# Mutating an antibody against alkylmercury lyase

The target is alkylmercury lyase from Pseudonocardia.

Target sequence: MRVELLVVPNCPHENVASQRLRQALDDAGHATTPVEVRTMTAEAVAGTPEFAGSPTILLDGVDPFAEHATGPGAFSCRVYRCEAGLSGAPSTEQLRQVLRR

Starting antibody Fv, numbered sequentially along each chain: VH: EVQLVESGPALVKPTQTLTLTCSFSGFSLNANLAMVSWIRQPPGKALEWLALIIYYGGEDYITYSSSLKTRLTISKDTSKSQVVLTMTNMDPVDTATYYCARSGQSYYFFSLSLDLWGRGTLVTVSS VL: QPVLTQPPSASGTPGQRVTISCSGSSSDLDNYIISWYQQVPGTAPKLLIYGNNRRPSGVPDRFSGSKSATSASLAISGLQSEDEADYYCAAEDLGGDETLVFGGGTKLTVL

Predicted starting complex, target first:
Amino acid sequence: MRVELLVVPNCPHENVASQRLRQALDDAGHATTPVEVRTMTAEAVAGTPEFAGSPTILLDGVDPFAEHATGPGAFSCRVYRCEAGLSGAPSTEQLRQVLRR
Amino acid sequence: EVQLVESGPALVKPTQTLTLTCSFSGFSLNANLAMVSWIRQPPGKALEWLALIIYYGGEDYITYSSSLKTRLTISKDTSKSQVVLTMTNMDPVDTATYYCARSGQSYYFFSLSLDLWGRGTLVTVSS
Amino acid sequence: QPVLTQPPSASGTPGQRVTISCSGSSSDLDNYIISWYQQVPGTAPKLLIYGNNRRPSGVPDRFSGSKSATSASLAISGLQSEDEADYYCAAEDLGGDETLVFGGGTKLTVL
Repeated sequence: MRVELLVVPNCPHENVASQRLRQALDDAGHATTPVEVRTMTAEAVAGTPEFAGSPTILLDGVDPFAEHATGPGAFSCRVYRCEAGLSGAPSTEQLRQVLRR
Repeated sequence: EVQLVESGPALVKPTQTLTLTCSFSGFSLNANLAMVSWIRQPPGKALEWLALIIYYGGEDYITYSSSLKTRLTISKDTSKSQVVLTMTNMDPVDTATYYCARSGQSYYFFSLSLDLWGRGTLVTVSS
Repeated sequence: QPVLTQPPSASGTPGQRVTISCSGSSSDLDNYIISWYQQVPGTAPKLLIYGNNRRPSGVPDRFSGSKSATSASLAISGLQSEDEADYYCAAEDLGGDETLVFGGGTKLTVL
């Protein structure tokens, strides 16, 4: 399984997203799967239609949260709906759920 | 041009309920990630965040300061382009300038930083 | 919620570089996003820095922000008399609740 974390330079959510993703991967039995962090320059954003704001997480090239990122008009930032409210990164439990398939 | 203007009473007696209105022009409270906070500042003292309302995906998400949450209610009236703060059981220590402020869109990431502030309205709580 | 500690005052002379610090109660800022606000006495605060180190449009590049695991700093280079103001750091909690907390503020005097 290929796991990618797409972030803009110096994204303030990067460390939290990476830590939660690592924890969820370990919990799901993927302890040896690396998280590939990709820094999204303006050119990279233009060439990466899967990037839906920072951070975006791809599992085998697919954003498992894409169906929850709908709204009127264009979003310029990535937001996740968590039980506690809105967040700039998914919760560890949300990541565990998408890793269970 | 985007503007926020606070309005409400200048004087409130102890135990009364304070109602403040933040009126907006130049943007919609129905835009996704329309985010509004209330902040207060007692004379000569630090800023204190009170409450946040966010519109996202057809729903409102509301958060309050933990120390004041039992006294605070934030709501909006989108037809009037207004956000309303209610604070119950006012006390002289609640004397402050009250601000509404907006969180703008950040560079591709979610943030609550307050990029546009109203001028503030002074509320004095005195017998 | 964290307590953000700032020095109560700072000073500098015109042209000097001044830094204002902001630290959390546990000295662990990895769980927070830091922003900075300027407040000229008698006026509303103005956003200077967001997202730890980003400058909104219209803020001069002599204002800069940085964050480490233990502290955050606002730097003002080429200090000017109009920079005399109160400066507040603020933190957004990344760990769960979407709350905003302000530091106690720093009064900057330009000598």

All structures and binding outcomes here are a model's predictions, not measurements.

## Round 1: heavy Y56→V / Y108→N

What happens when tyrosines in CDR-H2 and CDR-H3 become smaller residues?

Result: The variant is predicted to bind worse, so the starting design remains the baseline. Heavy V56 keeps the tyrosine's packing on target L86 but loses V79 and R81. Heavy N108 still touches target V8 and makes the backbone hydrogen bond to S54.

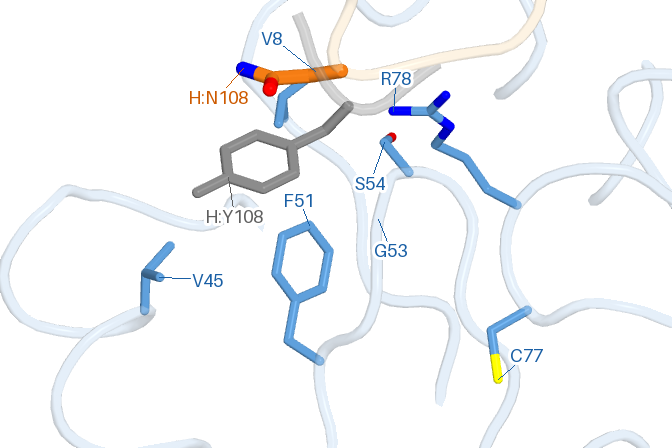
Heavy Y108→N near target V8 and S54, with the old side chain gray, the new one orange and target residues blue. In every panel, a dashed line is a polar contact in that particular model; only those that persist from model to model count as bonds in the text.

## Round 2: heavy G57→R / Y108→P

What do arginine in CDR-H2 and proline in CDR-H3 do?

Result: Predicted binding improves, and both join the baseline. Where glycine only grazed target R81, heavy R57 hydrogen-bonds to the backbone of target E67. Heavy P108 preserves the contacts with target V8 and S54, and its ring may steady the loop. Heavy F109 gains target C11, while heavy Y61 takes over packing on R81 from heavy Y56.

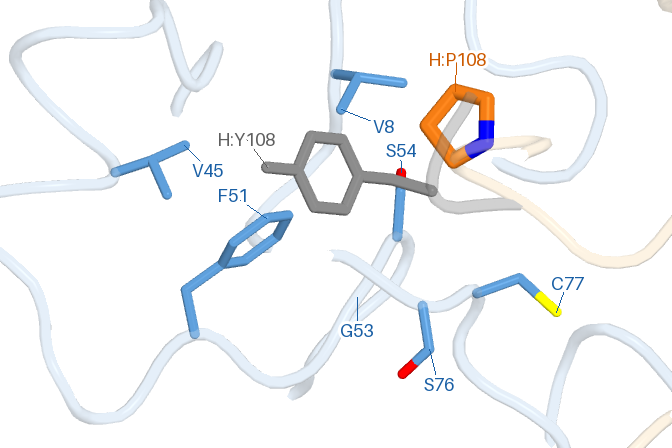
Heavy Y108→P beside target V8 and S54.

## Round 3: heavy Y56→S / light I33→F

How does serine in CDR-H2 fare with phenylalanine in CDR-L1?

Result: The model rates binding far less likely, and the baseline stays. Heavy Y56 had packed on target V79 and L86 and hydrogen-bonded to the H68 backbone, while light I33 lay against target P12. The variant cannot be placed reliably, so its contacts offer no explanation.

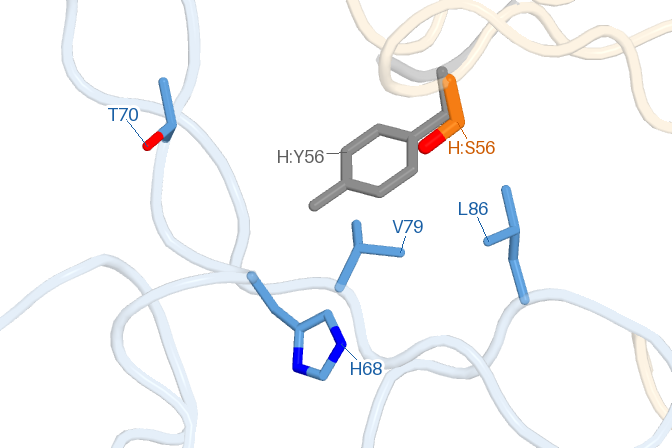
Heavy Y56→S, overlaid on the earlier pose, near target H68, V79 and L86.

## Round 4: heavy N32→S / light E98→Q

What follows from a shorter side chain in CDR-H1 and a neutral one in CDR-L3?

Result: This pair is predicted to bind better and is carried forward. Light E98 had no lasting contact, whereas Q98 packs on target L86 and hydrogen-bonds to its backbone, plausibly because an amide can donate a hydrogen bond where a carboxylate cannot. Heavy N32 only brushed target T70, and S32 makes no consistent contact here.

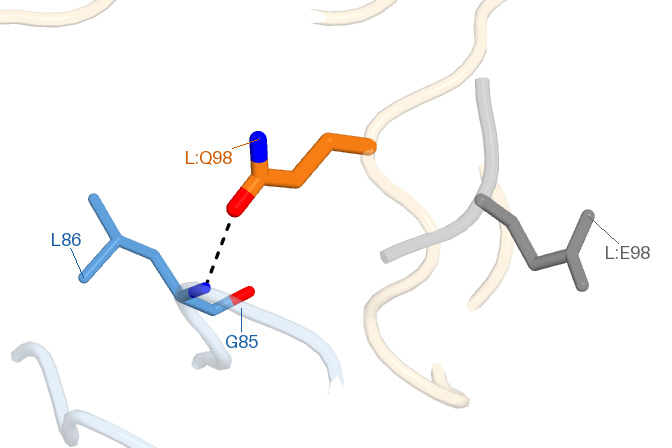
Light E98→Q beside target G85 and L86.

## Round 5: heavy I54→L / P108→A

How does the model judge leucine in CDR-H2 with alanine in CDR-H3?

Result: Predicted binding falls sharply, and neither is kept. Heavy L54 packs on target L86 as isoleucine did. Heavy A108 still meets target V8 but loses the backbone bond to S54, and neighbouring heavy F109 loses target C11 and S54. Proline may have been holding the loop in place.

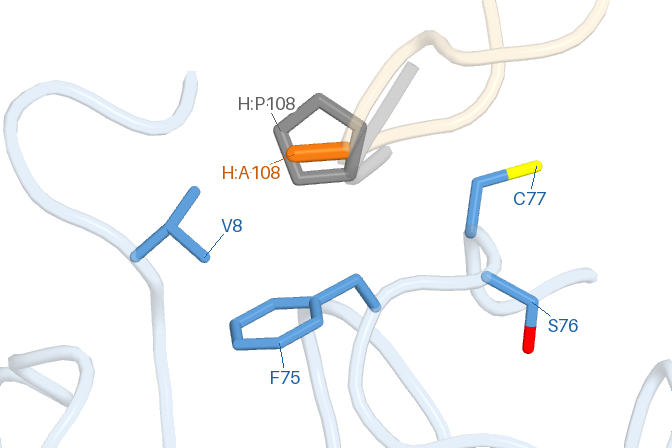
Heavy P108→A near target V8 and F75.

## Round 6: heavy E59→G / light R54→W

What if charged residues in CDR-H2 and CDR-L2 become neutral?

Result: Predicted binding is about the same, so the baseline stands. Heavy G59 gives up only a glancing contact with target R81. Light W54 keeps arginine's hydrogen bond to the target P9 backbone, adds one to the N10 backbone and packs on V8, without evident benefit.

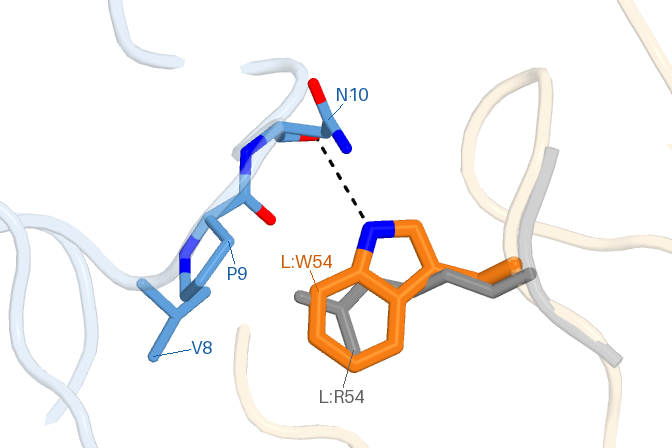
Light R54→W beside target V8, P9 and N10.

## Round 7: heavy Y56→V / light G96→F

How does valine in CDR-H2 fare alongside phenylalanine in CDR-L3?

Result: By the model, binding is more likely, and both enter the baseline. Light G96 only skimmed target residues 84 to 87, but F96 spreads over target R20, C82, A84, G85, S87 and S91. Heavy V56 trades packing on target V79 and L86 for a backbone hydrogen bond to R81. Since valine also appeared in round 1's setback, the ring is the likelier cause, though it is not tested alone.

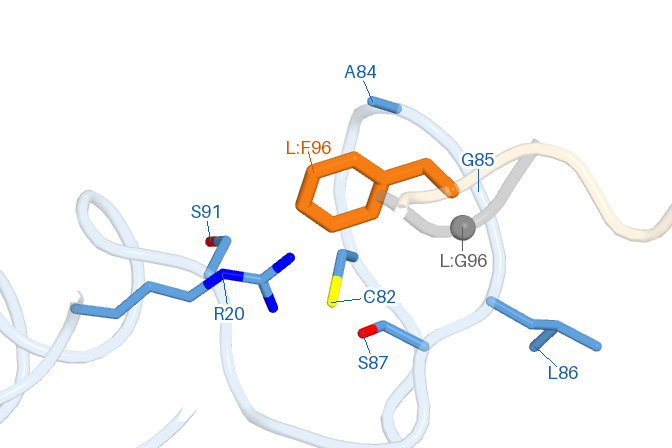
Light G96→F among target R20, C82, A84 and S87.

## Round 8: heavy R57→Y / light L94→R

What happens when arginine leaves CDR-H2 and appears in CDR-L3?

Result: The variant is predicted to bind far worse and is dropped. Heavy Y57 removes a positive charge near target R81 and still packs on H68 and R81, but loses hydrogen bonds to E67 and R81. Light L94 packed on target H13 and V16, which R94 merely grazes, suggesting that this patch prefers a nonpolar partner.

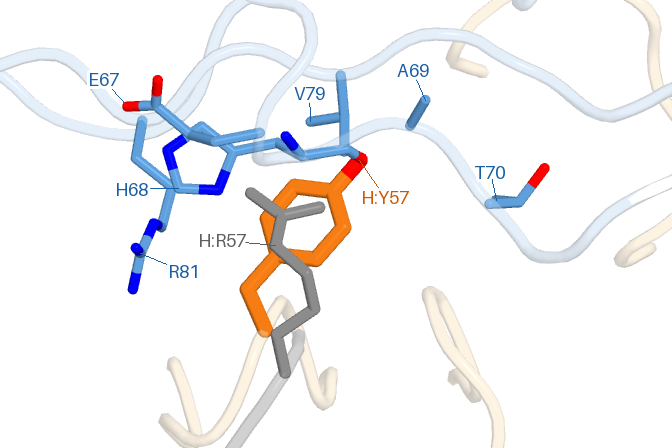
Heavy R57→Y near target E67, H68 and R81.

## Round 9: heavy Y61→F / F109→V

What comes of removing a hydroxyl in CDR-H2 and a ring in CDR-H3?

Result: Binding becomes much less likely by the model, leaving the baseline unchanged. Heavy F61 keeps target L86 and adds R81. Heavy F109 spanned target V8, C11, P12, H13 and S54, but valine reaches only C11 and P12, probably being too short for this site.

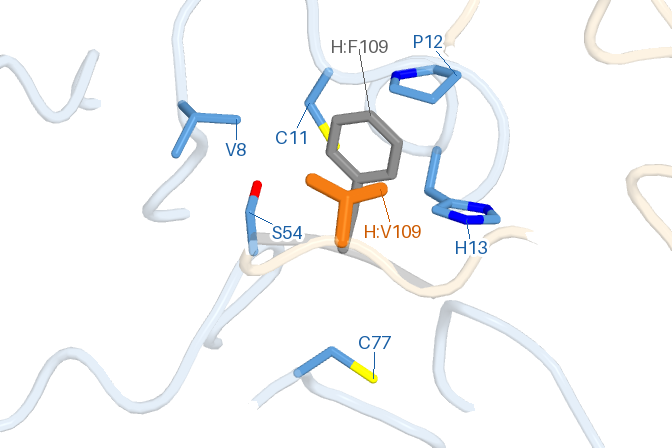
Heavy F109→V among target V8, C11, P12, H13 and S54.

## Round 10: heavy L33→A / R57→T

What do smaller side chains in CDR-H1 and CDR-H2 do?

Result: The model predicts little change in binding, and neither is adopted. Heavy A33 largely gives up leucine's packing on target T70, C77 and V79. Heavy T57 loses target E67 and H68 but hydrogen-bonds to R81 without arginine's like charge. Losses and gains may cancel.

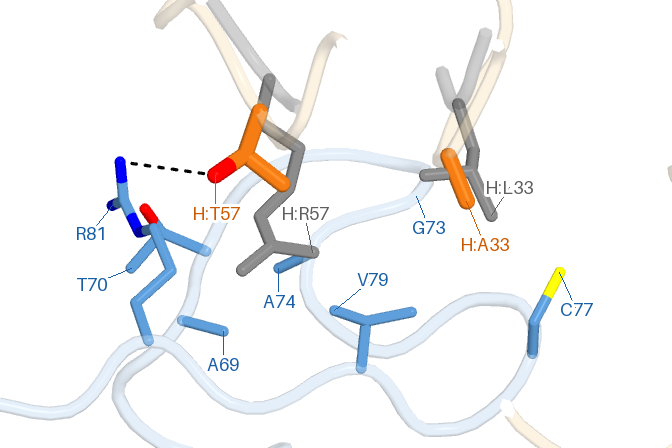
Heavy R57→T / L33→A near target T70, C77, V79 and R81.

## Round 11: heavy Q105→W / P108→I

How do two bulky nonpolar residues fare in CDR-H3?

Result: Predicted binding weakens, so the baseline holds. Heavy Q105 brushed target F75, and W105 finds no stable partner. Heavy I108 keeps target V8 and S54 and adds F51 and F75, but heavy F109 loses target C11. The extra packing may come at a cost to loop shape.

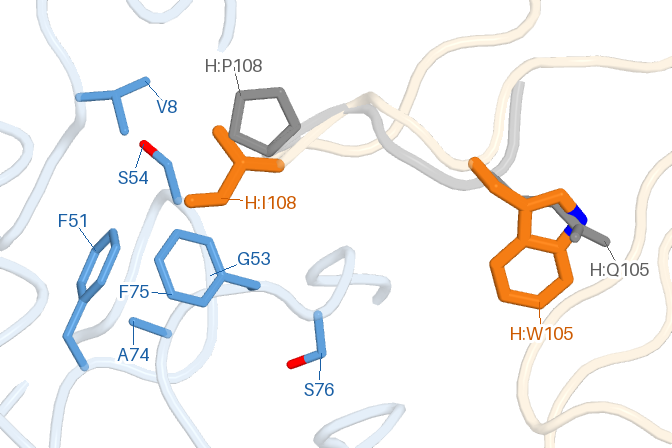
Heavy P108→I / Q105→W near target V8, F51, S54 and F75.

## Round 12: heavy P108→I / F109→M

What if that isoleucine sits next to a methionine in CDR-H3?

Result: This variant is predicted to bind much worse and is set aside. Heavy I108 again adds target F75, but heavy M109 keeps only P12 and S54 of the ring's partners. Heavy R57 also loses target E67 and H68. The steeper fall than in round 11 suggests that a flexible chain replaces the ring poorly.

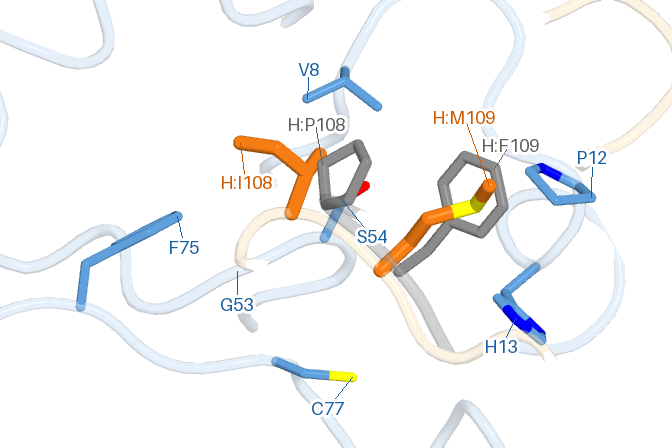
Heavy F109→M / P108→I near target V8, P12, H13 and S54.

## Round 13: heavy Y61→K / F109→L

What follows from lysine in CDR-H2 and leucine in CDR-H3?

Result: The model finds binding far less likely, and the baseline is retained. Both aromatic rings are gone, heavy Y61 from target L86 and heavy F109 from the site around target P12. No dependable pose emerges, so the new contacts are unknown.

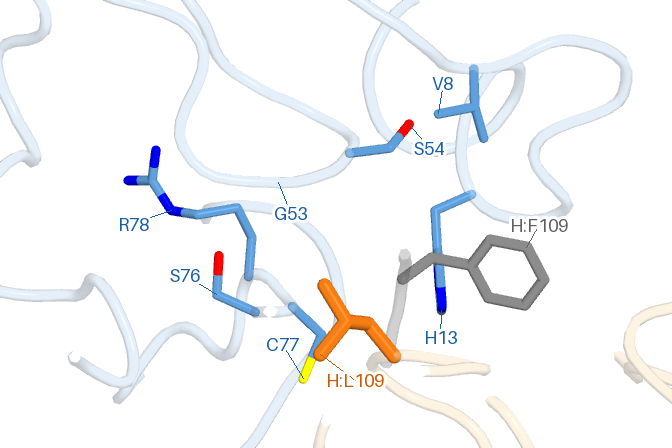
Heavy F109→L, overlaid on the earlier pose, near target V8, H13 and S54.

## Round 14: heavy V56→A / F110→W

How does a smaller CDR-H2 residue combine with a larger CDR-H3 ring?

Result: The pair is predicted to bind worse and is not kept. Heavy A56 loses the backbone bond to target R81. Heavy W110 retains phenylalanine's backbone bond to target H13 and its packing on V79, L86, S87 and G88, and adds C77. Either mutation could be responsible.

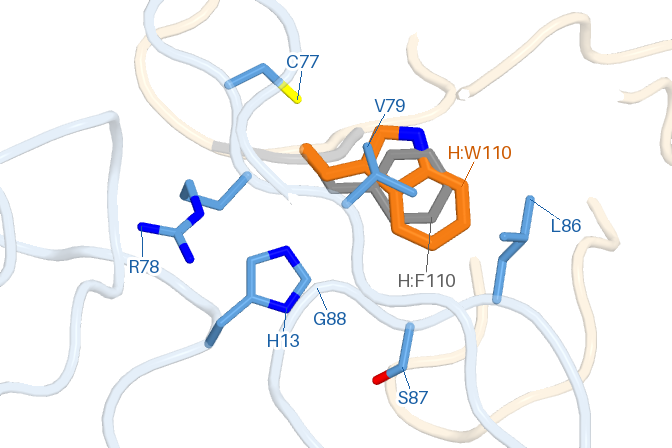
Heavy F110→W among target H13, C77, V79 and L86.

## Round 15: heavy Y107→N / F110→L

What happens when two CDR-H3 rings give way to asparagine and leucine?

Result: Predicted binding declines, and the baseline stays. Heavy position 107 only skims the target around C77, before and after. Heavy L110 keeps phenylalanine's contacts except target L86, which may account for the decline.

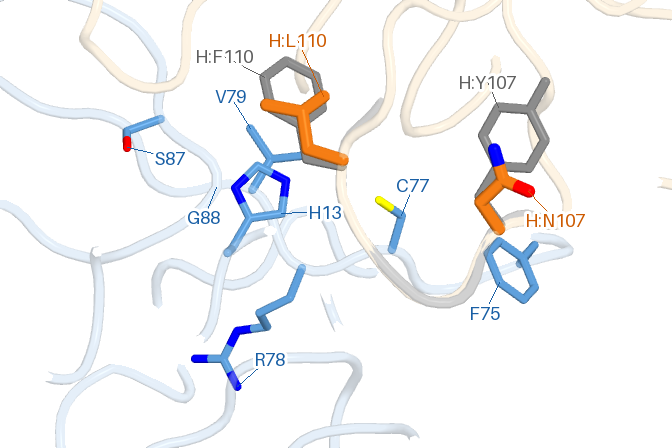
Heavy F110→L / Y107→N near target H13, C77 and V79.

## Round 16: heavy Y107→P / light F96→L

What do proline in CDR-H3 and leucine in CDR-L3 do?

Result: Binding is far less likely by the model, so neither is taken up. Heavy P107 stays marginal, grazing target C77. Light L96 keeps target C82, A84 and S87 but loses R20, G85 and S91. This fits a preference for a broad ring, though the proline may also distort CDR-H3.

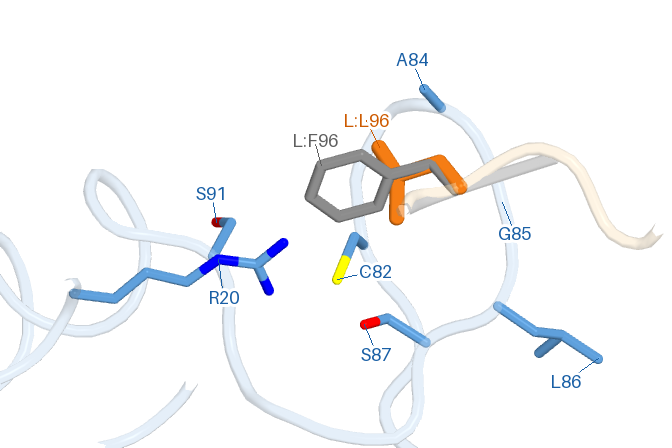
Light F96→L among target R20, C82, A84, S87 and S91.

## What this target wants

The best design is the baseline from round 7, predicted to bind far better than the start. It carries heavy N32→S / Y56→V / G57→R / Y108→P and light G96→F / E98→Q.

Final sequences: VH: EVQLVESGPALVKPTQTLTLTCSFSGFSLNASLAMVSWIRQPPGKALEWLALIIYVRGEDYITYSSSLKTRLTISKDTSKSQVVLTMTNMDPVDTATYYCARSGQSYPFFSLSLDLWGRGTLVTVSS VL: QPVLTQPPSASGTPGQRVTISCSGSSSDLDNYIISWYQQVPGTAPKLLIYGNNRRPSGVPDRFSGSKSATSASLAISGLQSEDEADYYCAAEDLGFDQTLVFGGGTKLTVL

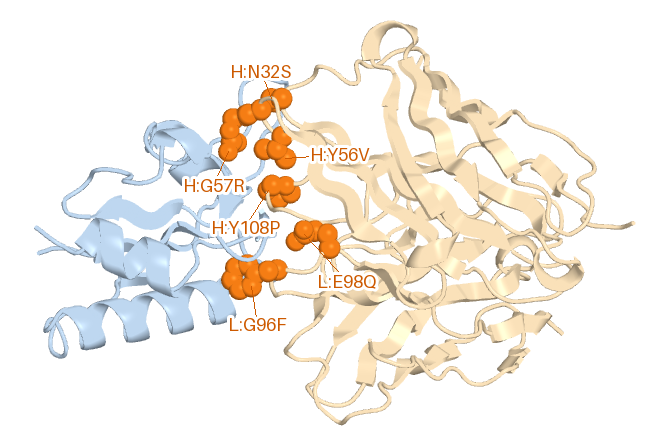
The final complex, with the target pale blue, the binder pale orange and changed side chains as orange spheres.

Because the mutations come in pairs, each preference is an inference. In CDR-H3, the predictions favor proline at heavy 108, with its backbone bonded to target S54, phenylalanine at heavy 109 against target V8, C11, P12 and H13, and phenylalanine at heavy 110 against target V79 and L86 to G88.

In CDR-L3, they favor a broad ring at light 96 between target R20 and C82, leucine at light 94 on target H13 and V16, and a neutral amide at light 98 for the target L86 backbone. In CDR-H2, they favor nonpolar packing on target L86 from heavy 54 and 61, and hydrogen bonding from heavy 57, where arginine serves and threonine appears tolerated.

The predictions argue against losing the rings at heavy 109 or light 96, replacing heavy P108, shrinking heavy 56 below valine, or putting a charge at light 94. Added contacts alone do not ensure better predicted binding.